The target is an OB domain-containing protein from Candidatus Lokiarchaeota.

Target sequence: MSNHYAKQRIVKEITNDDERIQVTGYIKNRIDNENIMLDDKTGEVKVKLIKIDDFNFKENDLINVIGDLELQSNGEKVINADIIQDMNKLNFEYYQKLYKLKKEFDK

Starting minibinder: MSKEIKKLIKKLEKLAKKKGLEVKINEERMFIIVKVKDGRIALEKYKEGDEDIYEIYLVFGDKVVVFEFKSAKKALATLISLLKRQ

Computed backbone of the complex, before any changes:
Amino acid sequence: MSNHYAKQRIVKEITNDDERIQVTGYIKNRIDNENIMLDDKTGEVKVKLIKIDDFNFKENDLINVIGDLELQSNGEKVINADIIQDMNKLNFEYYQKLYKLKKEFDK
Amino acid sequence: MSKEIKKLIKKLEKLAKKKGLEVKINEERMFIIVKVKDGRIALEKYKEGDEDIYEIYLVFGDKVVVFEFKSAKKALATLISLLKRQ
């Protein structure tokens, strides 16, 4: 796994030290034209869409969000996305379980 | 191949049969495919330099997600755990 690529994260593991990350989760809702809330069943994170052309996803779509972690002035962590990938065919339960098992074995 | 690894492979095969899943196993190569709803989960051994690497693949449609393990035991235990929840 390359260190200059986006680090795979689940929402609850995102820290202030994270820089470029990717998170797979469901679109919970559209906040406004430039923002969505992503829910990966471990937490929720706001995602900025200002770099995304033709955002064609809707509530309950499963997506992978790749972007830079930003700390807002109120302390909120937000992902400034530059890549969105359609993951609707992925079995999310298998993905989440495998992610967690891999993390446990790597400790 | 160790006794423990053979036991884990047999446990995996029994579990897949119990759940009605088609499974293909090549023990010598450590190549295992389990067909699941809408896709497959595979385990495969690769050599990277002097090391053995064991990869678990989630293949659903055109999406492939890969996780690497340095131990056959851990890879097999992980695959078994994955299937128990289904």
């Amino acid at each position: 796994m390359s260190n200059h690529y986006a680090k795979q994260r689940i929402v609850k593991e995102i820290t202030n030290d994270d820089e470029r990350i990717q998170v797979t989760g469901y679109i919970k809702n559209r906040i406004d034209n430039e923002n969505i809330m992503l829910d990966d069943k471990t937490g929720e994170v706001k995602v900025k869409l200002i770099k995304i052309d033709d955002f064609n996803f809707k509530e309950n779509d499963l997506i992978n969000v790749i972007g830079d972690l930003e700390l807002q002035s109120n302390g909120e962590k937000v992902i400034n996305a530059d890549i969105i990938q359609d993951m609707n065919k992925l079995n999310f339960e298998y993905y989440q379980k495998l992610y967690k098992l891999k993390k446990e074995f790597d400790k | 191949m160790s006794k423990e690894i053979k036991k884990l492979i047999k446990k995996l095969e029994k579990l897949a049969k119990k759940k009605g899943l088609e499974v293909k196993i090549n023990e010598e190569r450590m190549f295992i495919i389990v067909k699941v709803k809408d896709g497959r989960i595979a385990l495969e051994k690769y050599k990277e330099g002097d090391e053995d690497i064991y990869e678990i693949y989630l293949v659903f449609g055109d999406k492939v997600v890969v996780f690497e393990f340095k131990s056959a035991k851990k890879a097999l235990a992980t695959l078994i755990s994955l299937l128990k929840r289904q």

All structures and outcomes here are computed predictions, not experimental measurements.

## Mutant 1

What is the expected binding outcome of the binder replacements F60L/E68N?

Result: Probably greatly diminished binding, with no reliable placement on the target. Originally, binder F60 rests against target L90, N91 and Y94, while E68's backbone hydrogen-bonds to target K102. Neither replacement can be blamed alone. The starting design remains the template, the best so far, from which each mutant is made.

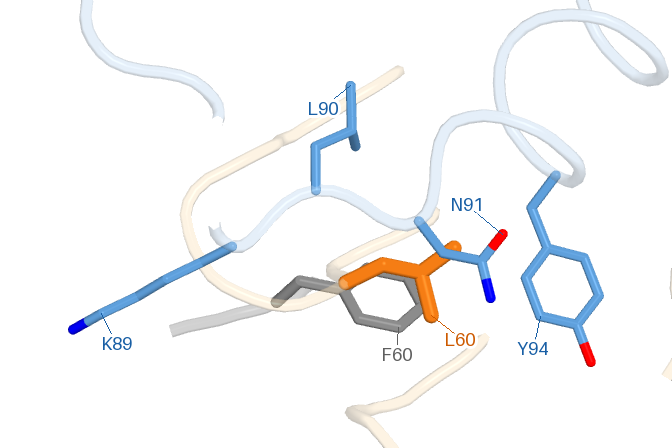
F60L overlaid on the earlier pose, with the old side chain gray, the new one orange, and target K89, L90, N91 and Y94 blue. Throughout, dashed lines are the polar contacts of just the one model drawn; the text goes by what most predictions agree on, which may be fewer bonds.

## Mutant 2

Could you tell me whether G49V/K74V improves predicted affinity?

Result: Yes, predicted affinity improves. Binder loop position 49 has no stable contact before or after. On helix 2, V74 meets target F105 as lysine did, and a nonpolar side chain may suit that ring better. Both replacements enter the template.

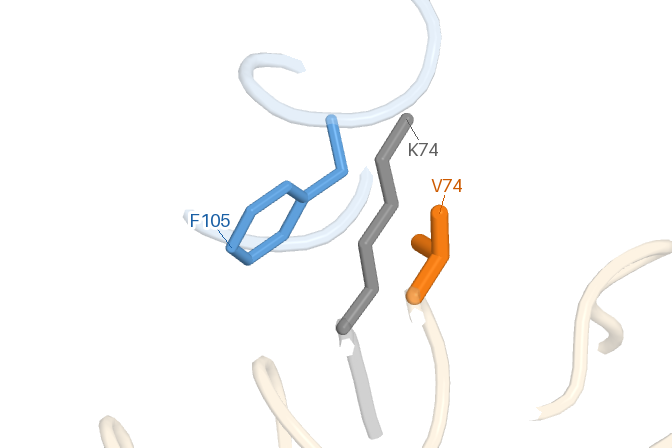
K74V beside target F105.

## Mutant 3

Is F60Y/E68M/S81N predicted to make a better binder?

Result: No, a far worse one, without a dependable pose. Binder F60 lay against target K89, L90, N91 and Y94, E68 bonded to target K102, and S81 touched target K97 and L101. Larger polar groups at 60 and 81 may fit poorly beside those leucines. The template stands.

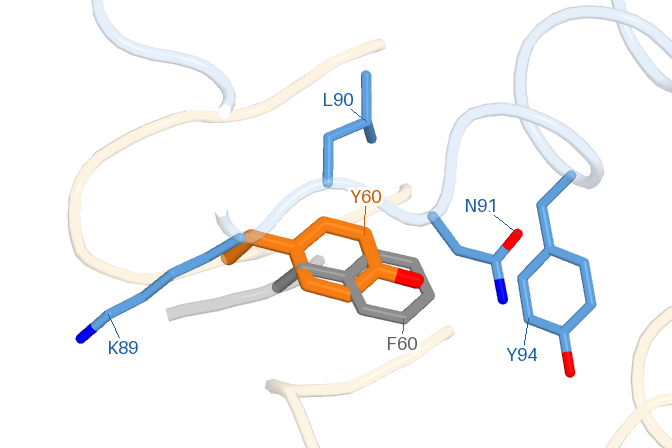
F60Y beside target K89, L90, N91 and Y94.

## Mutant 4

What binding outcome is expected from L58K/L82Y?

Result: Probably much weaker binding, and no convincing complex forms. Binder L58 and L82 both covered target Y94 and L98. Burying a charge on this hydrophobic patch is likely costly, and tyrosine may crowd it. Neither is kept.

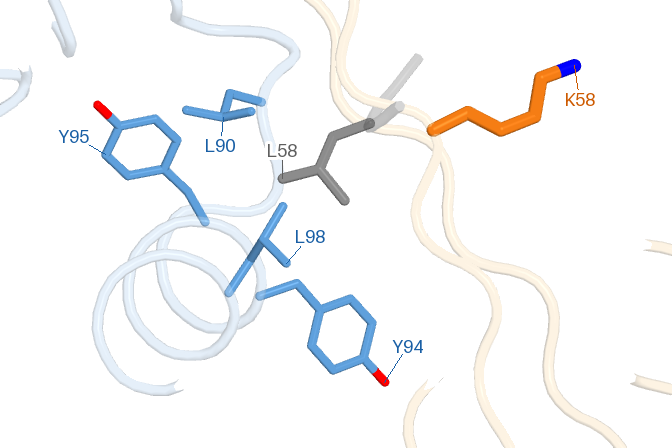
L58K beside target L90, Y94, Y95 and L98.

## Mutant 5

Would you say F60E/A77W improves modelled affinity?

Result: No, modelled affinity drops sharply, and the pose becomes uncertain. Glutamate puts a charge where binder F60 met target L90 and Y94, while tryptophan adds bulk where A77 grazed target F105. Either could disrupt the fit, and both are discarded.

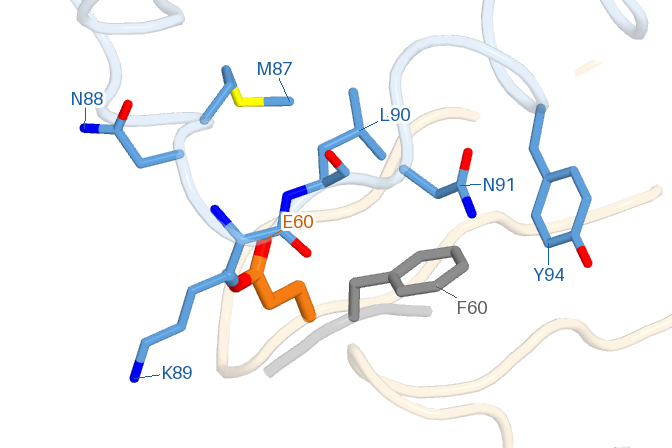
F60E near target M87, K89, L90, N91 and Y94.

## Mutant 6

Does V64F/K70E/R85E make a better binder in the prediction?

Result: Yes, it does, and all three join the template. Binder positions 64 and 70 make no lasting contact. E85 brushes target K97, whose positive charge plausibly favors glutamate over arginine. Elsewhere, binder F60 trades target N91 for M87, and binder K63 hydrogen-bonds to target D86's backbone.

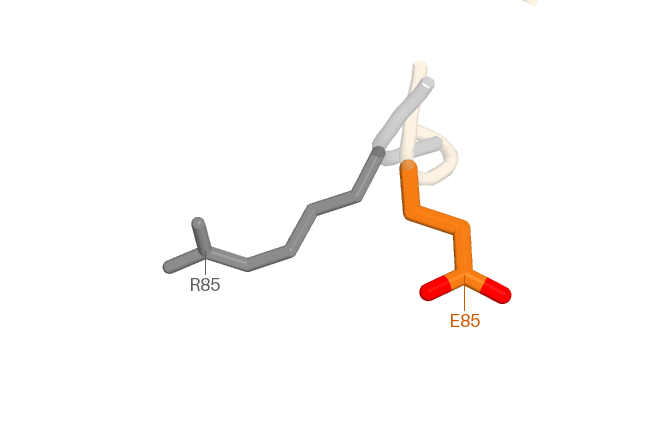
R85E, with no target residue near enough to draw.

## Mutant 7

What is the expected binding outcome of E51V?

Result: Probably improved binding, so V51 is kept. Neither side chain steadily touches the target here, so direct contact does not explain the gain. The binder shifts: its F60, K63 and F64 gain contacts with target Y94, K89 and M87 respectively, while its V36 and I56 leave target Y94 and L98.

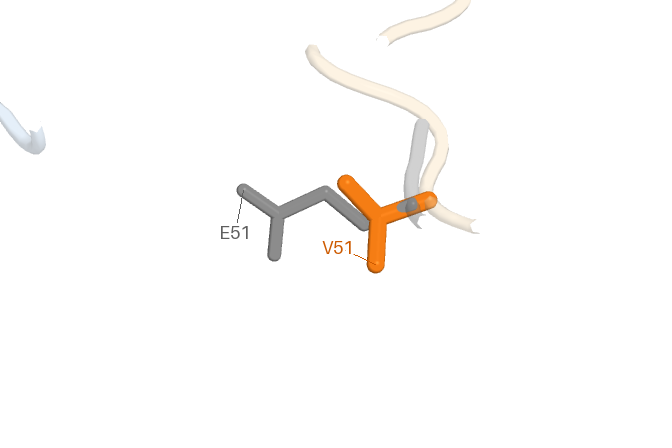
E51V, with the old binder overlaid on the new pose and no target residue within drawing range.

## Mutant 8

Can you tell whether F64H improves predicted affinity?

Result: No, predicted affinity drops. Histidine preserves the backbone hydrogen bonds to target K89 and N91 but loses phenylalanine's packing against target M87, K89 and L90. The smaller, more polar ring seems a poorer match for this greasy surface. The template keeps F64.

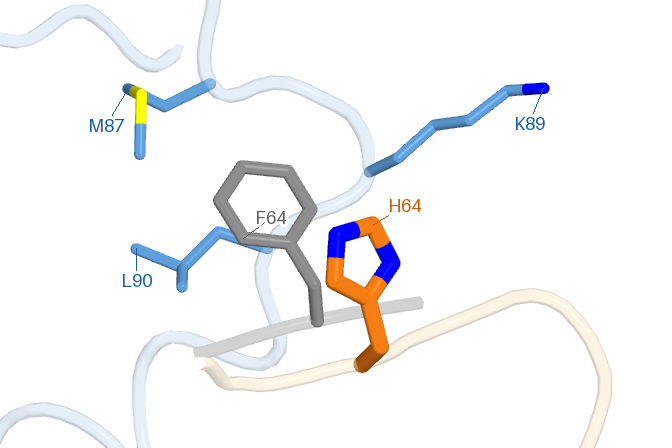
F64H beside target M87, K89 and L90.

## Mutant 9

Is F64L/F67Y/L82V expected to make a better binder?

Result: No, a much worse one, with no trustworthy pose. Binder F64 covered the target's M87 loop, F67 nestled among target Q8, Y95, L98, Y99 and K102, and binder L82 met target L98 and L101. Shrinking two hydrophobic side chains while adding a hydroxyl may spoil this packing. None is kept.

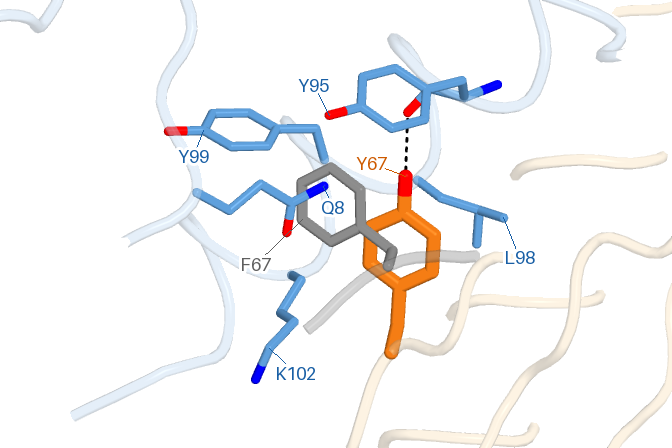
F67Y among target Q8, Y95, L98, Y99 and K102.

## Mutant 10

How is binding expected to respond to F64L/L82A/E85D?

Result: It probably diminishes, so the template stays. In a shifted pose, binder L64 loses hold of the target loop, A82 retains target L98 but not L101, and D85 touches target K97 without glutamate's salt bridge. The smaller side chains appear to lack reach.

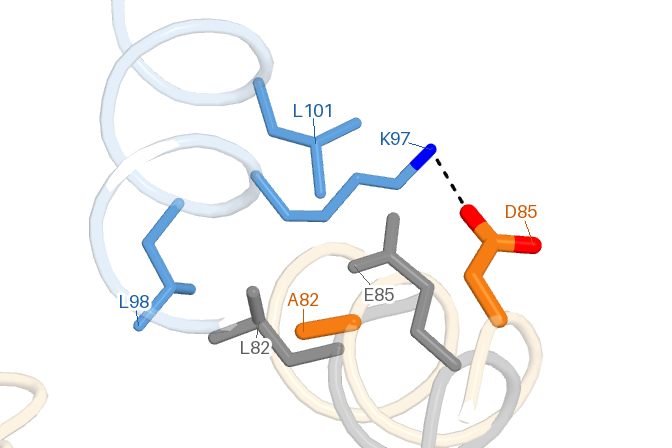
L82A/E85D near target K97, L98 and L101, with the old binder overlaid on the new pose.

## Mutant 11

Could you say whether F69Y/L82N improves computed affinity?

Result: No, computed affinity falls steeply, leaving no clear binding position. Binder F69 leaned on target K102, and binder L82 on target L98 and L101. Polar asparagine probably suits those leucines badly, though tyrosine's hydroxyl may also matter. Both are dropped.

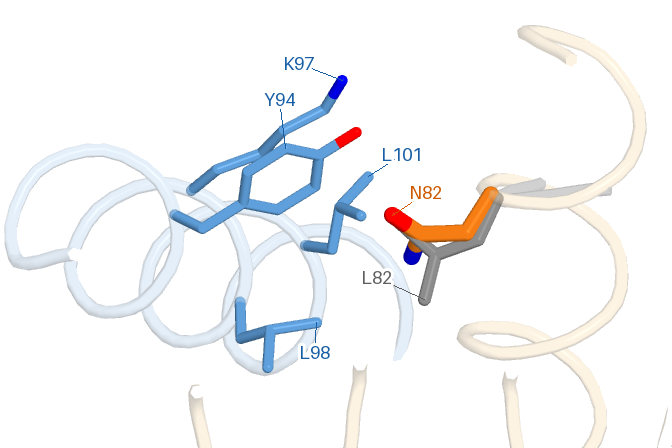
L82N overlaid on the earlier pose, near target Y94, K97, L98 and L101.

## Mutant 12

Does V65A/A77K make a better binder, as modelled?

Result: Yes, it does, and both carry forward. Binder V65 touched target L90, N91, Y94, Y95 and L98, whereas alanine keeps only Y94. Binder K77 meets target F105 as A77 did, perhaps offering the ring more surface, and binder L82 trades target L98 for K97. These contacts leave the gain unexplained.

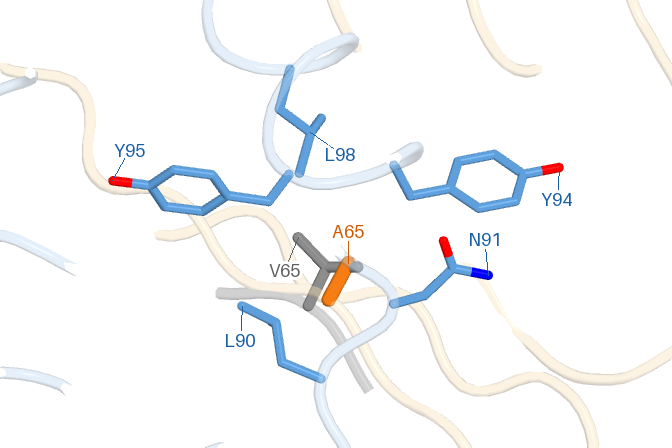
V65A near target L90, N91, Y94, Y95 and L98.

## Mutant 13

What is the expected binding outcome of F60L alone?

Result: Probably unchanged binding, so F60 stays. Leucine still meets target Y94, suggesting that a ring is unnecessary here. This casts suspicion on E68N in mutant 1, although the template and pose have since changed.

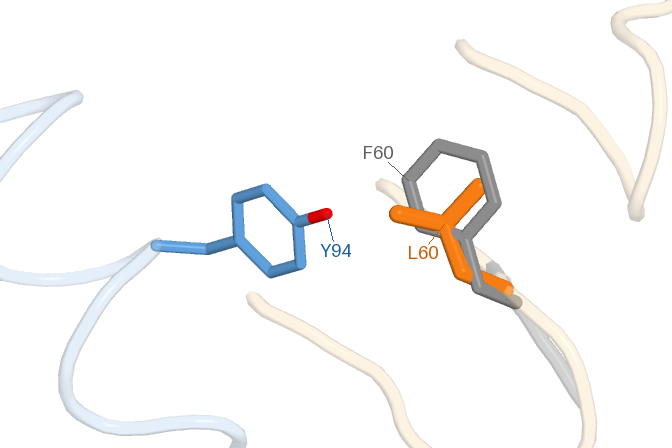
F60L beside target Y94.

## Mutant 14

Would you expect I56M/E70A to improve affinity?

Result: No, predicted affinity plunges, and the binder cannot be reliably placed. Binder I56 only skimmed target L98, but E70 had come to form a salt bridge with target K102. Losing that pairing is a plausible cause, though methionine could contribute. The template is unchanged.

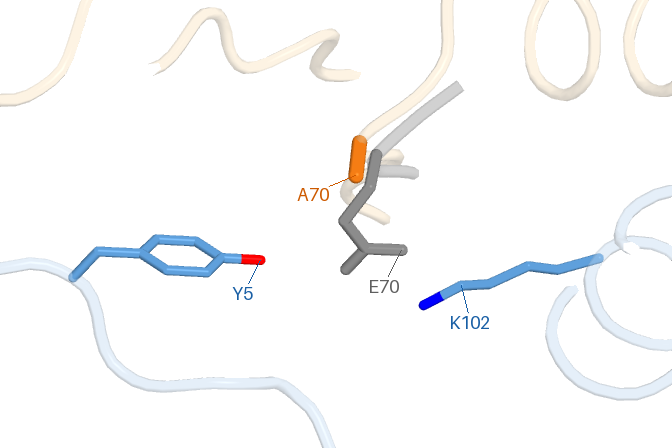
E70A near target Y5 and K102.

## Mutant 15

Is F64W predicted to make a better binder?

Result: No, a worse one. Tryptophan merely grazes target M87, giving up phenylalanine's loop packing and the backbone bonds to target K89 and N91. Binder E68 also loses hydrogen bonds to target Y5 and Q8. The double ring may be too large to settle in, and F64 remains.

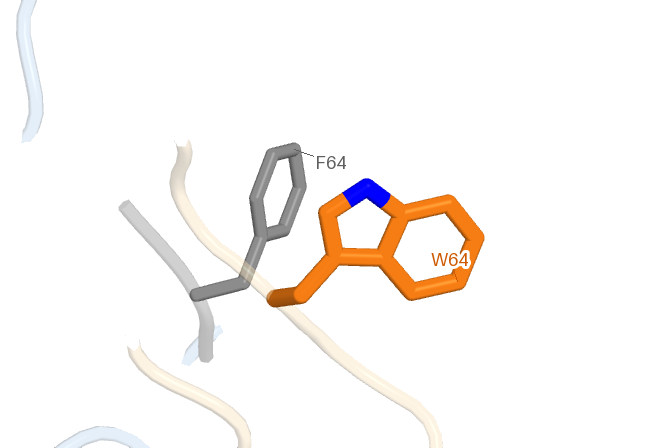
F64W, with the old binder overlaid on the new pose and no target residue close enough to show.

## Mutant 16

What binding outcome is expected from A42S/K63E/F67L?

Result: Probably improved binding, and all three are adopted. Binder position 42 stays off the interface. E63 hydrogen-bonds to target N91, replacing lysine's contacts with target N88 and K89. Binder L67 keeps phenylalanine's partners, and L58 regains target L98, perhaps because the smaller neighbor allows closer packing. Credit cannot go to any one replacement.

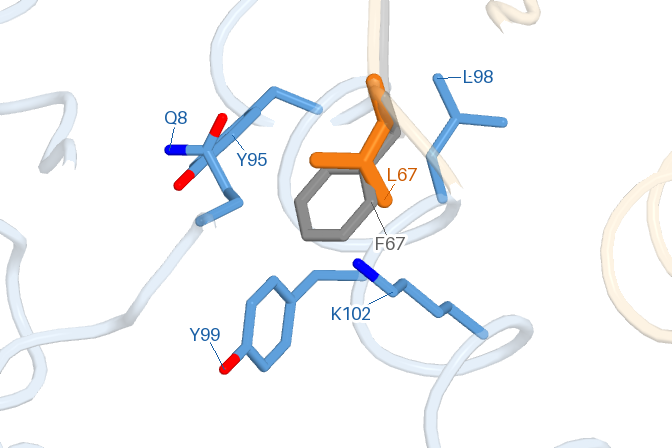
F67L among target Q8, Y95, L98, Y99 and K102.

## Mutant 17

Could you tell me whether L67N/E70N/V74I improves predicted affinity?

Result: No, predicted affinity drops greatly. Binder N67 hydrogen-bonds to target K102 but loses target Q8 and Y95. Binder N70 forfeits the salt bridge to target K102 and the hydrogen bond to target Y5. I74 keeps valine's contacts, making the asparagines the likelier culprits. The template stands.

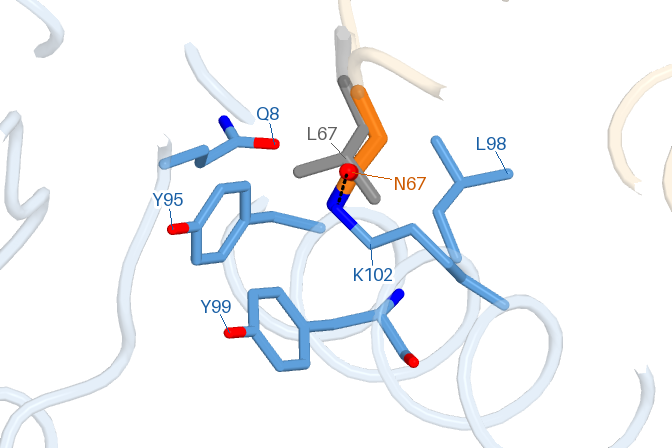
L67N among target Q8, Y95, L98, Y99 and K102.

## What the predictions favor

Mutant 16 is the best overall, predicted to bind far better than the start through a confidently modelled interface.

Final sequence: MSKEIKKLIKKLEKLAKKKGLEVKINEERMFIIVKVKDGRISLEKYKEVDVDIYEIYLVFGDEFAVLEFESAKVALKTLISLLKEQ

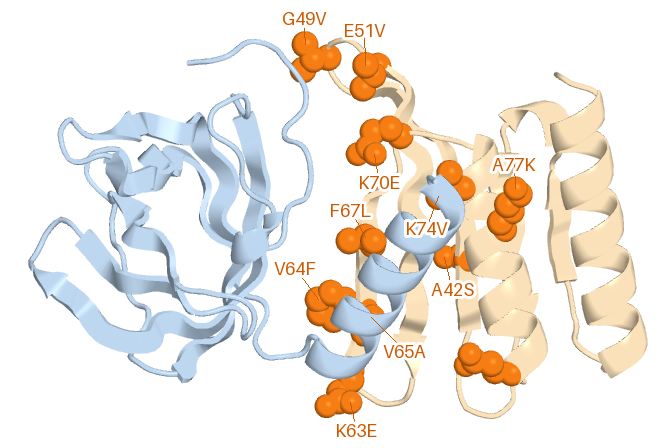
The final complex, with the target pale blue, the binder pale orange and side chains that differ from the start as orange spheres.

The predictions favor nonpolar cover for the target's helical face of Y94, Y95, L98, Y99, L101 and F105, supplied by binder L58, L67, V74 and L82. Binder position 60 accepts phenylalanine or leucine in the later pose, and alanine suffices at 65. At 64, phenylalanine outperforms histidine and tryptophan, covering target M87, K89 and L90 while its backbone bonds to that loop.

Around this core, acidic binder residues are favored: E70 pairs with target K102, E85 with target K97, E63 hydrogen-bonds to target N91, and E68 to target Y5 and Q22.

The predictions argue against charged or polar replacements at binder positions 58, 60, 67 and 82, against shortening L82 or E85, and against removing E68 or E70. Those warnings come from combined replacements, so each is less certain than the preference for F64.